Designing a minibinder for an AtuA-like ferredoxin-fold domain-containing protein from unclassified Geomicrobium

Target sequence: MKTIRLHEVAHARAGDKGEDTTISVFLYDDTYYDQIVEQIGAEQVRAHFTGIASGVVECFLLPQLAAVHYVIRGTRKGGVAAALELDAHGKSLGWHLLQMHVKL

Starting binder sequence: NRNLEDVEEIIQDIFQGAIERAERKGDLTEEDLESVREVTEKLLRSENPEDWKEEGEKRLEEYGISSKKAKKFFKKFPDDIIDLVREYLQ

Co-folded model of the target and the binder:
Amino acid sequence: MKTIRLHEVAHARAGDKGEDTTISVFLYDDTYYDQIVEQIGAEQVRAHFTGIASGVVECFLLPQLAAVHYVIRGTRKGGVAAALELDAHGKSLGWHLLQMHVKL
Amino acid sequence: NRNLEDVEEIIQDIFQGAIERAERKGDLTEEDLESVREVTEKLLRSENPEDWKEEGEKRLEEYGISSKKAKKFFKKFPDDIIDLVREYLQ
């Protein structure tokens, strides 16, 4: 079993929805889909966004697409300065999510 | 605060990501990708995702697309979206 960064096996798309952020994560290969998604559930993503998001994280599984969709509440209310700082350095919240570690 | 317009935007983003994933995998030719994008945009204007399985395959045939992988894409996509819509609007 080895620890990898999510970006090694996935791509992400992020969007702003008012005070919230949506992120879709698409695995390059579906071989380890179940194993990966159990490690990036709503609770794990919420913890990874501490200081960036003030609200809840919702997680929607898209197994036929080898993907997971997240709605992350309060990225503009509770973490606006942190989110703007990430964008100013050429980073996005999608890239931030892709920094999560998963064990395979 | 959840409404159908938010759902439509989420579905559009998911469609685009799924097409990009299929492109990255080499599952679709450049010609197939253009036709898949056009079919996707027309389906997203439909109000009922359950119609997308039959309509997607039908429209691929109208464009002359015989790719098994393009047809498989439109068979799988609606199931995930139907589940997401149900959970999101709950």

All structures and outcomes here are predictions from a structural model, unverified by measurement.

Design 1. Problem: Would one expect Glu20Ser, Phe77Asp and Glu87Asp to weaken binding relative to the parent sequence, meaning the best binder so far? Solution: Yes, much weaker binding is predicted. In the parent, Glu20 forms a salt bridge with target Arg13, Phe77 rests against target Leu65, and Glu87 against target Phe60. The variant cannot be placed reliably, but putting a charge beside a hydrophobic leucine is one plausible cost.

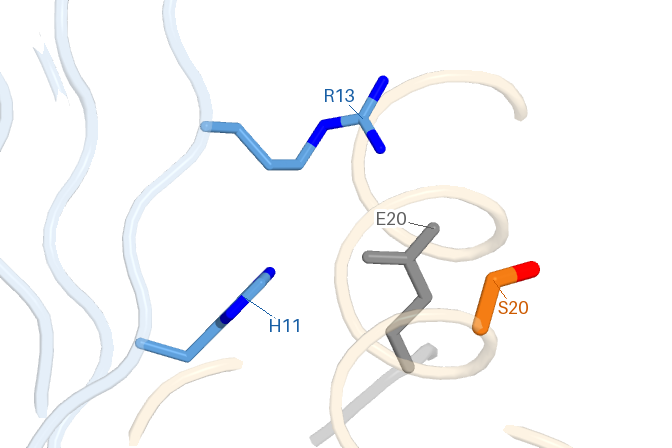
Glu20Ser, laid onto the parent's pose near target His11 and Arg13, with the old side chain gray, the new one orange and target residues blue. Dashes in these pictures mark polar contacts in a single prediction; the text counts only contacts that most of the models share.

Design 2. Problem: Can the Asn1Asp, Asp6Met, Gln16Glu and Lys76Phe variant out-bind the parent sequence in the model? Solution: No, it is predicted to fall far short. Asn1 and Asp6 have no lasting contacts to lose, Gln16 grazes target Arg13, and Lys76 lies against target Gln64. With no dependable model of the new complex, the cause stays open.

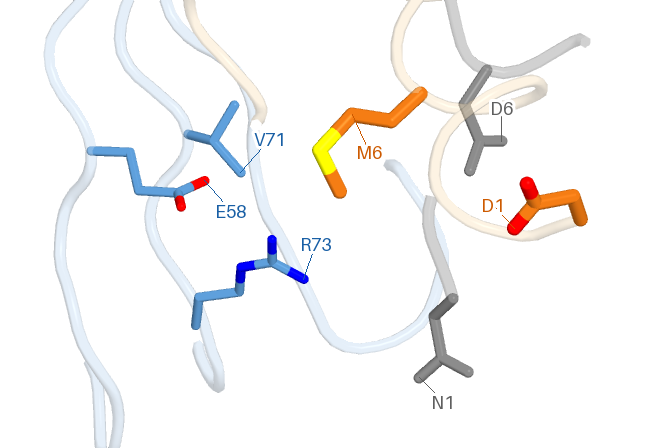
Asp6Met and Asn1Asp, with target Glu58, Val71 and Arg73.

Design 3. Problem: How does the Ala18Thr, Glu20Ala, Arg24Phe and Leu84Trp variant compare with the parent sequence in predicted affinity? Solution: It is computed to be far weaker. The original residues meet, respectively, the target's Leu65, its Arg13, its His11 and Tyr28, and its Phe60, Leu62 and His69. Threonine or tryptophan may crowd the interface, though the variant's placement is too uncertain to tell.

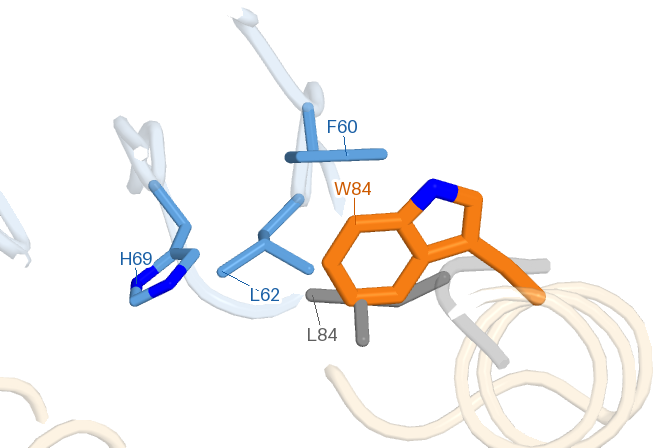
Leu84Trp, laid onto the parent's pose beside target Phe60, Leu62 and His69.

Design 4. Problem: Does the Glu9Asp, Ala18Ser and Glu20Val variant gain or lose modelled affinity? Solution: It loses a great deal of predicted affinity. The parent's Glu9 and Glu20 pair with target Lys17 and Arg13, while Ala18 touches target Leu65. No trustworthy binding arrangement emerges, but a polar serine may suit that leucine poorly.

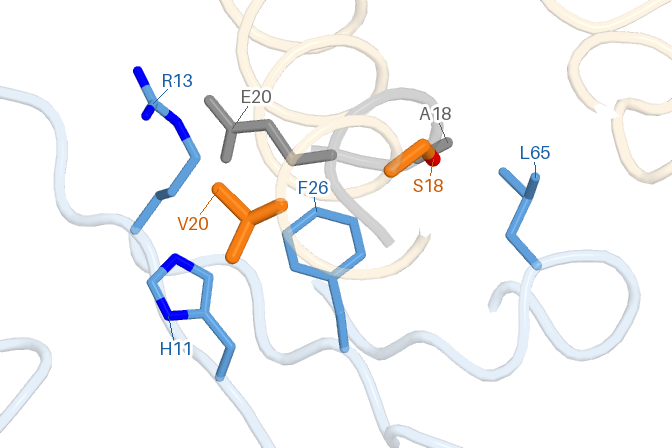
Glu20Val and Ala18Ser, with target His11, Arg13, Phe26 and Leu65.

Design 5. Problem: Would one expect Gln16Glu, Glu34Asp and Leu84Phe to weaken binding? Solution: No, better binding is expected, and this becomes the parent sequence. Phe84, on the fourth helix, keeps leucine's contacts with target Phe60 and His69 but not Leu62. Glu16 settles against target Arg13, which also gains a salt bridge from binder Asp13. Binder Ile14 loses target His69, and position 34 stays outside the interface. Aromatic packing and charge complementarity could both contribute.

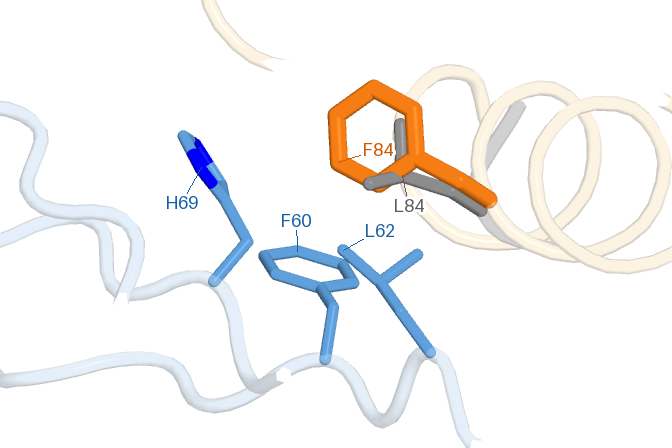
Leu84Phe, with target Phe60, Leu62 and His69.

Design 6. Problem: Can the Arg2Asn, Asp6Trp, Glu20His and Asp80Trp variant be expected to out-bind the parent sequence? Solution: No, its predicted binding is far poorer. The parent's Arg2 and Glu20 pair with target Glu58 and Arg13, and Asp6 touches target Lys17. Asp80 nestles against the target's Leu62 to Leu65, hydrogen bonding to the backbone of Gln64 and Leu65. Tryptophan is unlikely to reproduce that fit, although the variant's position is unresolved.

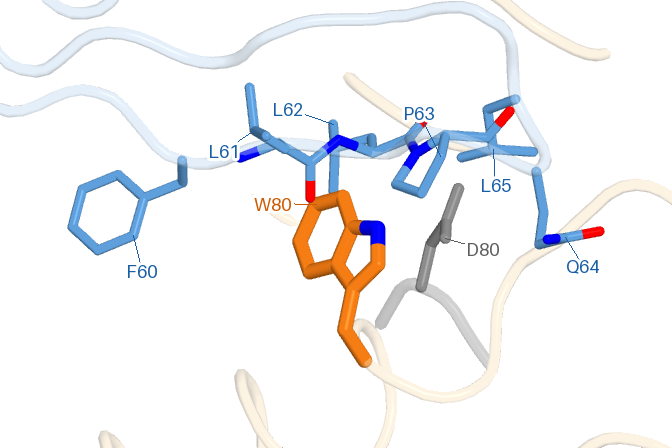
Asp80Trp, laid onto the parent's pose beside target Phe60 through Leu65.

Design 7. Problem: How does the Val7Ala, Glu9Asp and Glu23Lys variant compare with the parent sequence? Solution: Its modelled affinity matches closely, and the parent stays. Asp9 forms a salt bridge with target Lys17 that Glu9 lacks in this parent, and binder Ile14 regains target His69. Positions 7 and 23 stay clear of the target. An added salt bridge evidently need not bring a net gain.

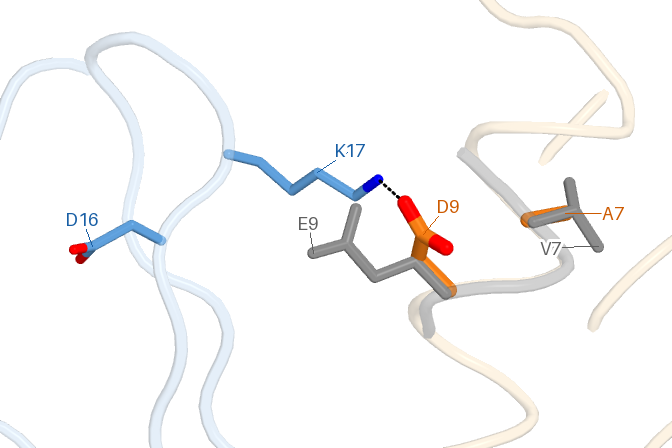
Glu9Asp and Val7Ala, with target Asp16 and Lys17.

Design 8. Problem: Does the Arg2Lys and Glu9Gln variant gain or lose computed affinity? Solution: It is predicted to lose affinity. Lys2 preserves both the salt bridge to target Glu58 and the like-charge proximity to target Arg73, while Gln9 only brushes target Lys17. The cost may lie elsewhere: binder Asp13 loses its backbone hydrogen bond and salt bridge with target Arg13.

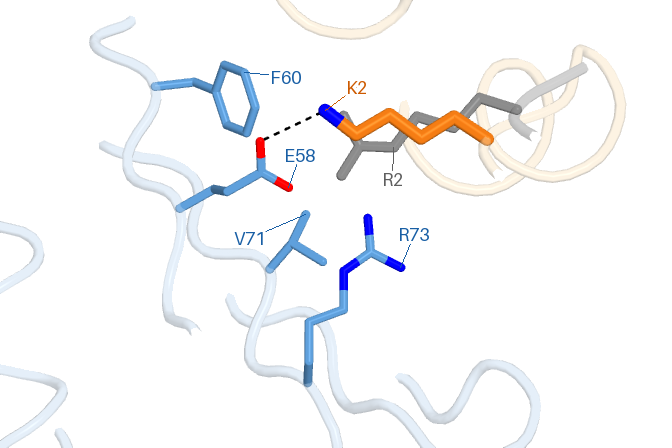
Arg2Lys, with target Glu58, Phe60, Val71 and Arg73.

Design 9. Problem: Are Asp6Phe and Pro78Leu predicted to weaken binding? Solution: No, stronger binding is predicted, and both changes enter the parent sequence. Phe6, like aspartate, touches target Lys17, but offers a broad nonpolar face to its hydrocarbon stem. Binder Ile10 joins it there, binder Asp13 switches its salt bridge from target Arg13 to Lys17, and binder Asn3 hydrogen bonds to target Arg73 as Arg2 releases target Glu58. Position 78 makes no steady contact, though replacing proline may stabilize the fourth helix.

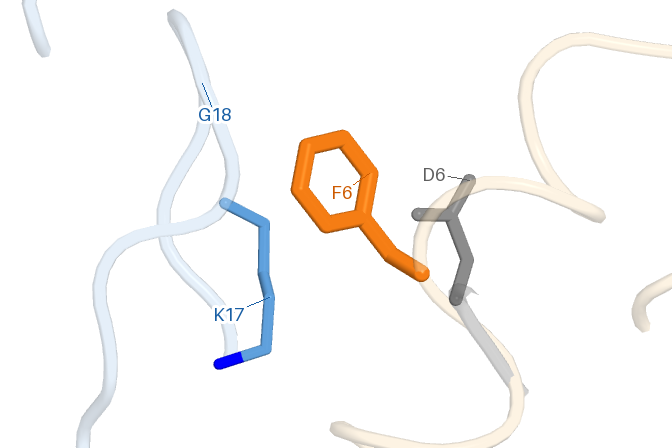
Asp6Phe, with target Lys17 and Gly18.

Design 10. Problem: Can the Arg21Tyr, Asp80Val and Phe84Ala variant be expected to out-bind the parent sequence? Solution: No, it falls far short in the model. Tyr21 keeps arginine's contacts with target Phe26 and Leu27 and adds His11 and Tyr28. However, Val80 cannot hydrogen bond through its side chain to the target's Gln64 and Leu65 backbone, and Ala84 no longer reaches target Phe60 or His69. These losses probably outweigh the additions.

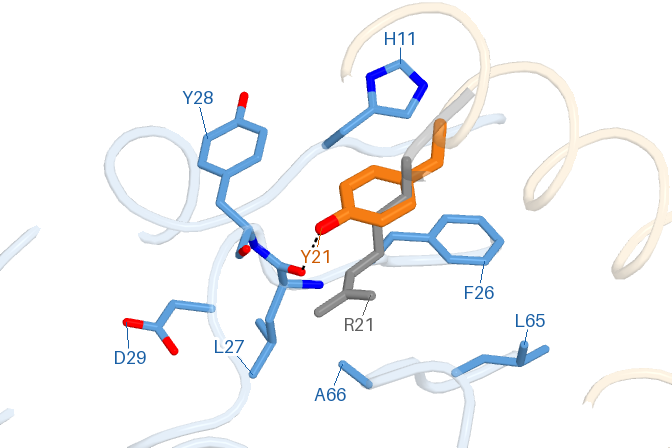
Arg21Tyr, with target His11, Phe26, Leu27 and Tyr28.

Design 11. Problem: How does the Phe6Leu, Glu20Val and Arg21Ile variant compare with the parent sequence? Solution: Predicted affinity is about equal, so nothing carries forward. Leu6 still touches target Lys17, and Val20 sits more fully against target His11. Ile21 gives up the hydrogen bond to the target's Leu27 backbone but contacts its Phe26 and Tyr28. Binder Ile14 and Ala18 also reach Phe26, so nonpolar packing may compensate.

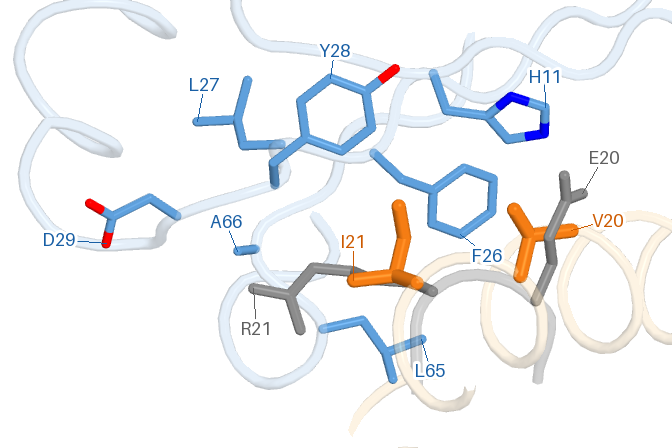
Arg21Ile and Glu20Val, with target His11, Phe26, Leu27 and Tyr28.

Design 12. Problem: Does the Leu60Val and Glu87Lys variant gain or lose predicted affinity? Solution: Neither; computed affinity is essentially unchanged, and the parent stays. Binder position 60 lies off the interface. Lys87 leans on target Phe60 as glutamate does, suggesting that reach matters more here than the sign of the charge.

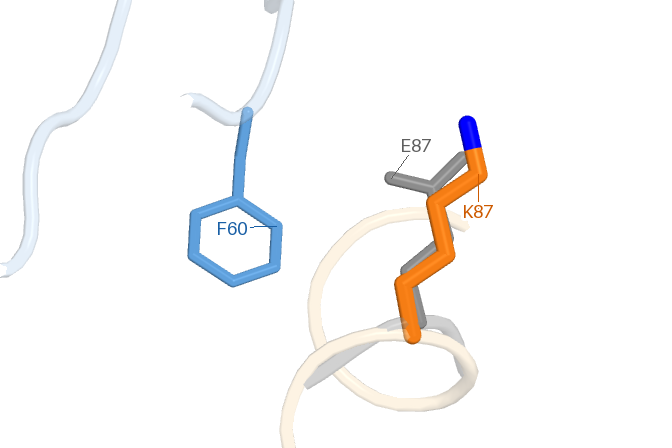
Glu87Lys, with target Phe60.

Design 13. Problem: Would one expect Phe6Val, Ala18Val and Glu87Pro to weaken binding? Solution: Yes, much weaker binding is predicted. Val6 loses target Lys17, and Pro87 loses target Phe60 and may distort its own helix. Val18 adds target Phe26 to alanine's contact with Leu65, but could crowd that spot. Binder Ile10 also leaves target Lys17 and Thr22.

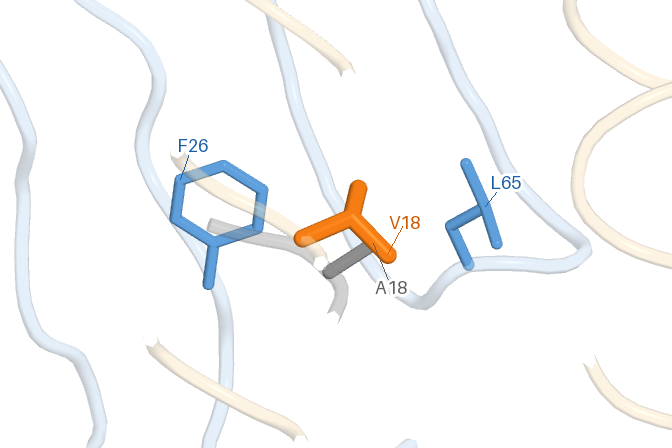
Ala18Val, with target Phe26 and Leu65.

Design 14. Problem: Can the Phe6Tyr, Glu9Asn, Gly17Tyr and Glu87Lys variant out-bind the parent sequence in the model? Solution: No, it is predicted to bind far less well. Tyr6 adds target Thr22 to Lys17, Asn9 loses the salt bridge with that lysine, and Lys87 keeps target Phe60. Tyr17 presses against target His11, Arg13 and Phe26, which glycine only skims. Its bulk may wedge the first helix away, consistent with binder Asp13 losing its backbone hydrogen bond to Arg13.

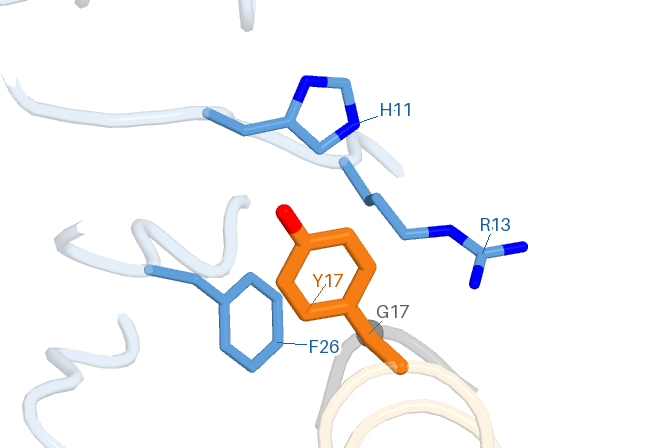
Gly17Tyr, with target His11, Arg13 and Phe26.

Design 15. Problem: How does the Leu43Thr, Ile81Val, Val85Ala and Tyr88Phe variant compare with the parent sequence? Solution: It outperforms the parent in predicted affinity and replaces it. Only position 88 touches the target, keeping Phe60 and losing Val71. Binder Phe6 picks up Val71, Arg2 regains target Glu58, and Asn1 replaces Asn3 in hydrogen bonding to target Arg73, while Glu9 loses its hold on target Lys17. Smaller side chains may let the helices settle differently, but the contacts do not clearly explain the gain.

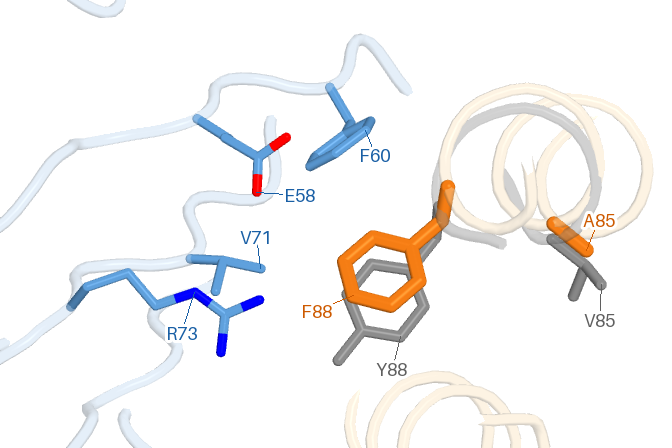
Tyr88Phe and Val85Ala, with target Glu58, Phe60, Val71 and Arg73.

Design 16. Problem: Does the Glu16Gln and Asp80Ile variant gain or lose computed affinity? Solution: It loses affinity in the model. Gln16 still touches target Arg13, but without a complementary charge. Ile80 retains contact with target Gln64 and Leu65 while losing their backbone hydrogen bonds, along with target Leu62 and Pro63. Either change could be responsible.

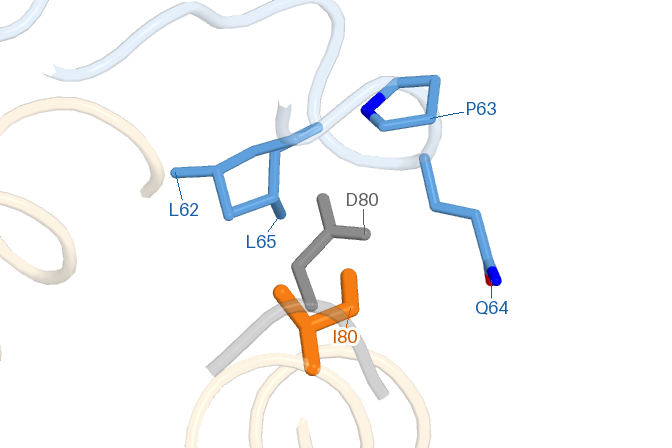
Asp80Ile, with target Leu62, Pro63, Gln64 and Leu65.

Design 17. Problem: Are Glu9Gln and Glu20Ala predicted to weaken binding? Solution: No, comparable binding is expected, and the parent stays. Position 9 skims target Lys17 either way. Ala20 gives up the salt bridge with target Arg13 at no evident cost, suggesting that earlier losses involving position 20 owe more to the accompanying changes.

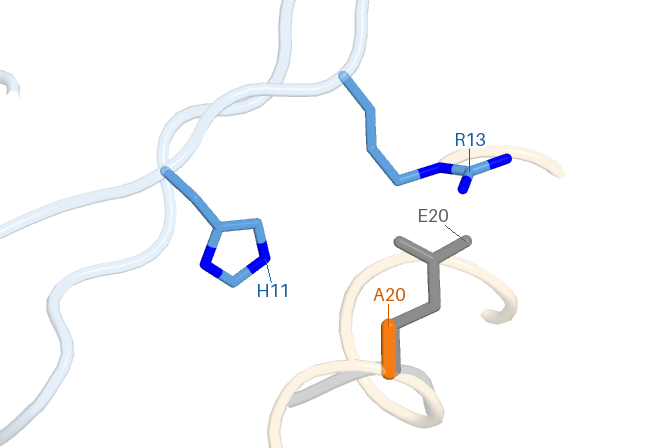
Glu20Ala, with target His11 and Arg13.

Design 18. Problem: Can the Lys25Glu, Lys76Ile and Phe84Gln variant be expected to out-bind the parent sequence? Solution: No, its computed binding is far weaker. Position 25 still grazes target Tyr28, and Ile76 adds target Leu65 to Gln64. Gln84 keeps target Phe60 and hydrogen bonds to the target's Leu61 backbone, but loses His69, while binder Phe6 leaves target Lys17. A polar amide is probably a poor substitute for the aromatic ring.

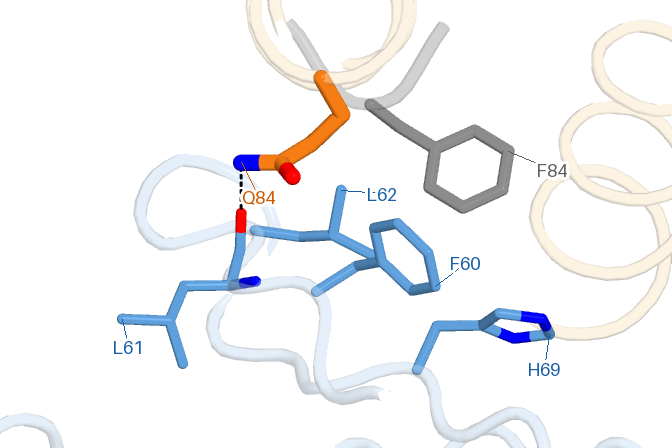
Phe84Gln, with target Phe60, Leu61, Leu62 and His69.

Design 19. Problem: How does the Asp80Tyr and Glu87Asp variant compare with the parent sequence? Solution: It falls far short in predicted affinity. Tyr80 hydrogen bonds to target Gln64 but loses aspartate's contact and backbone bond with Leu65, which binder Ala18 also leaves. The shorter Asp87 no longer reaches target Phe60. Both losses may contribute.

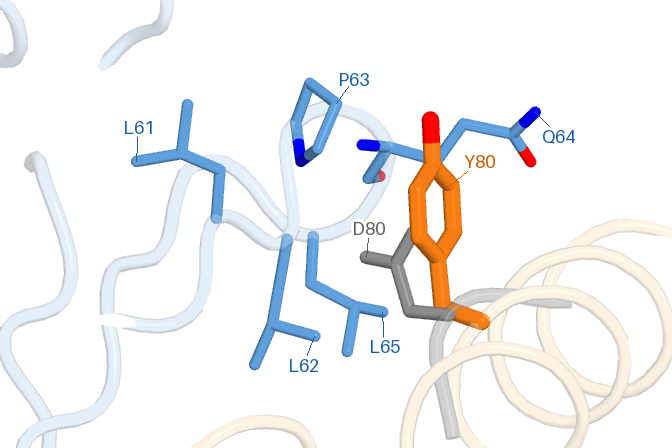
Asp80Tyr, with target Leu61 through Leu65.

The best binder is design 15, which includes the changes from designs 5 and 9. It has a confidently modelled interface and is predicted to bind far better than the start.

Final binder sequence: NRNLEFVEEIIQDIFEGAIERAERKGDLTEEDLDSVREVTEKTLRSENPEDWKEEGEKRLEEYGISSKKAKKFFKKFLDDVIDFAREFLQ

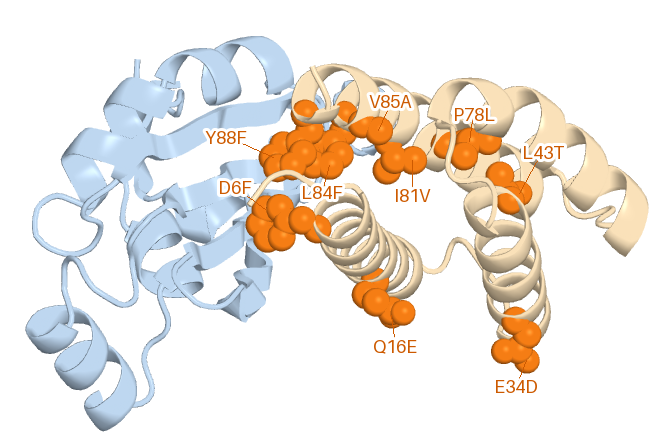
The final complex, with the target pale blue, the binder pale orange and side chains that differ from the start as orange spheres.

Changes always come in groups here, so preferences at single positions are inferences. On the binder's fourth helix, the predictions favor Asp80 hydrogen bonding to the backbone of target Gln64 and Leu65, flanked by Lys76 and Phe77. They favor Phe84 against target Phe60 and His69, with a long side chain at 87 and Phe88 also meeting Phe60.

On the first helix, they favor phenylalanine or leucine at 6 beside target Lys17, nonpolar Ile10 and Ile14 near target His69, acidic Asp13 and Glu16 near target Lys17 and Arg13, and small Gly17 and Ala18. Arginine or isoleucine at 21 can cover target Phe26. Binder positions 9 and 20 are more forgiving, and their salt bridges appear optional.

The predictions argue against replacing Asp80 with a hydrophobic or aromatic residue, putting a tiny, polar or oversized side chain at 84, shortening 87, or enlarging 17 and 18.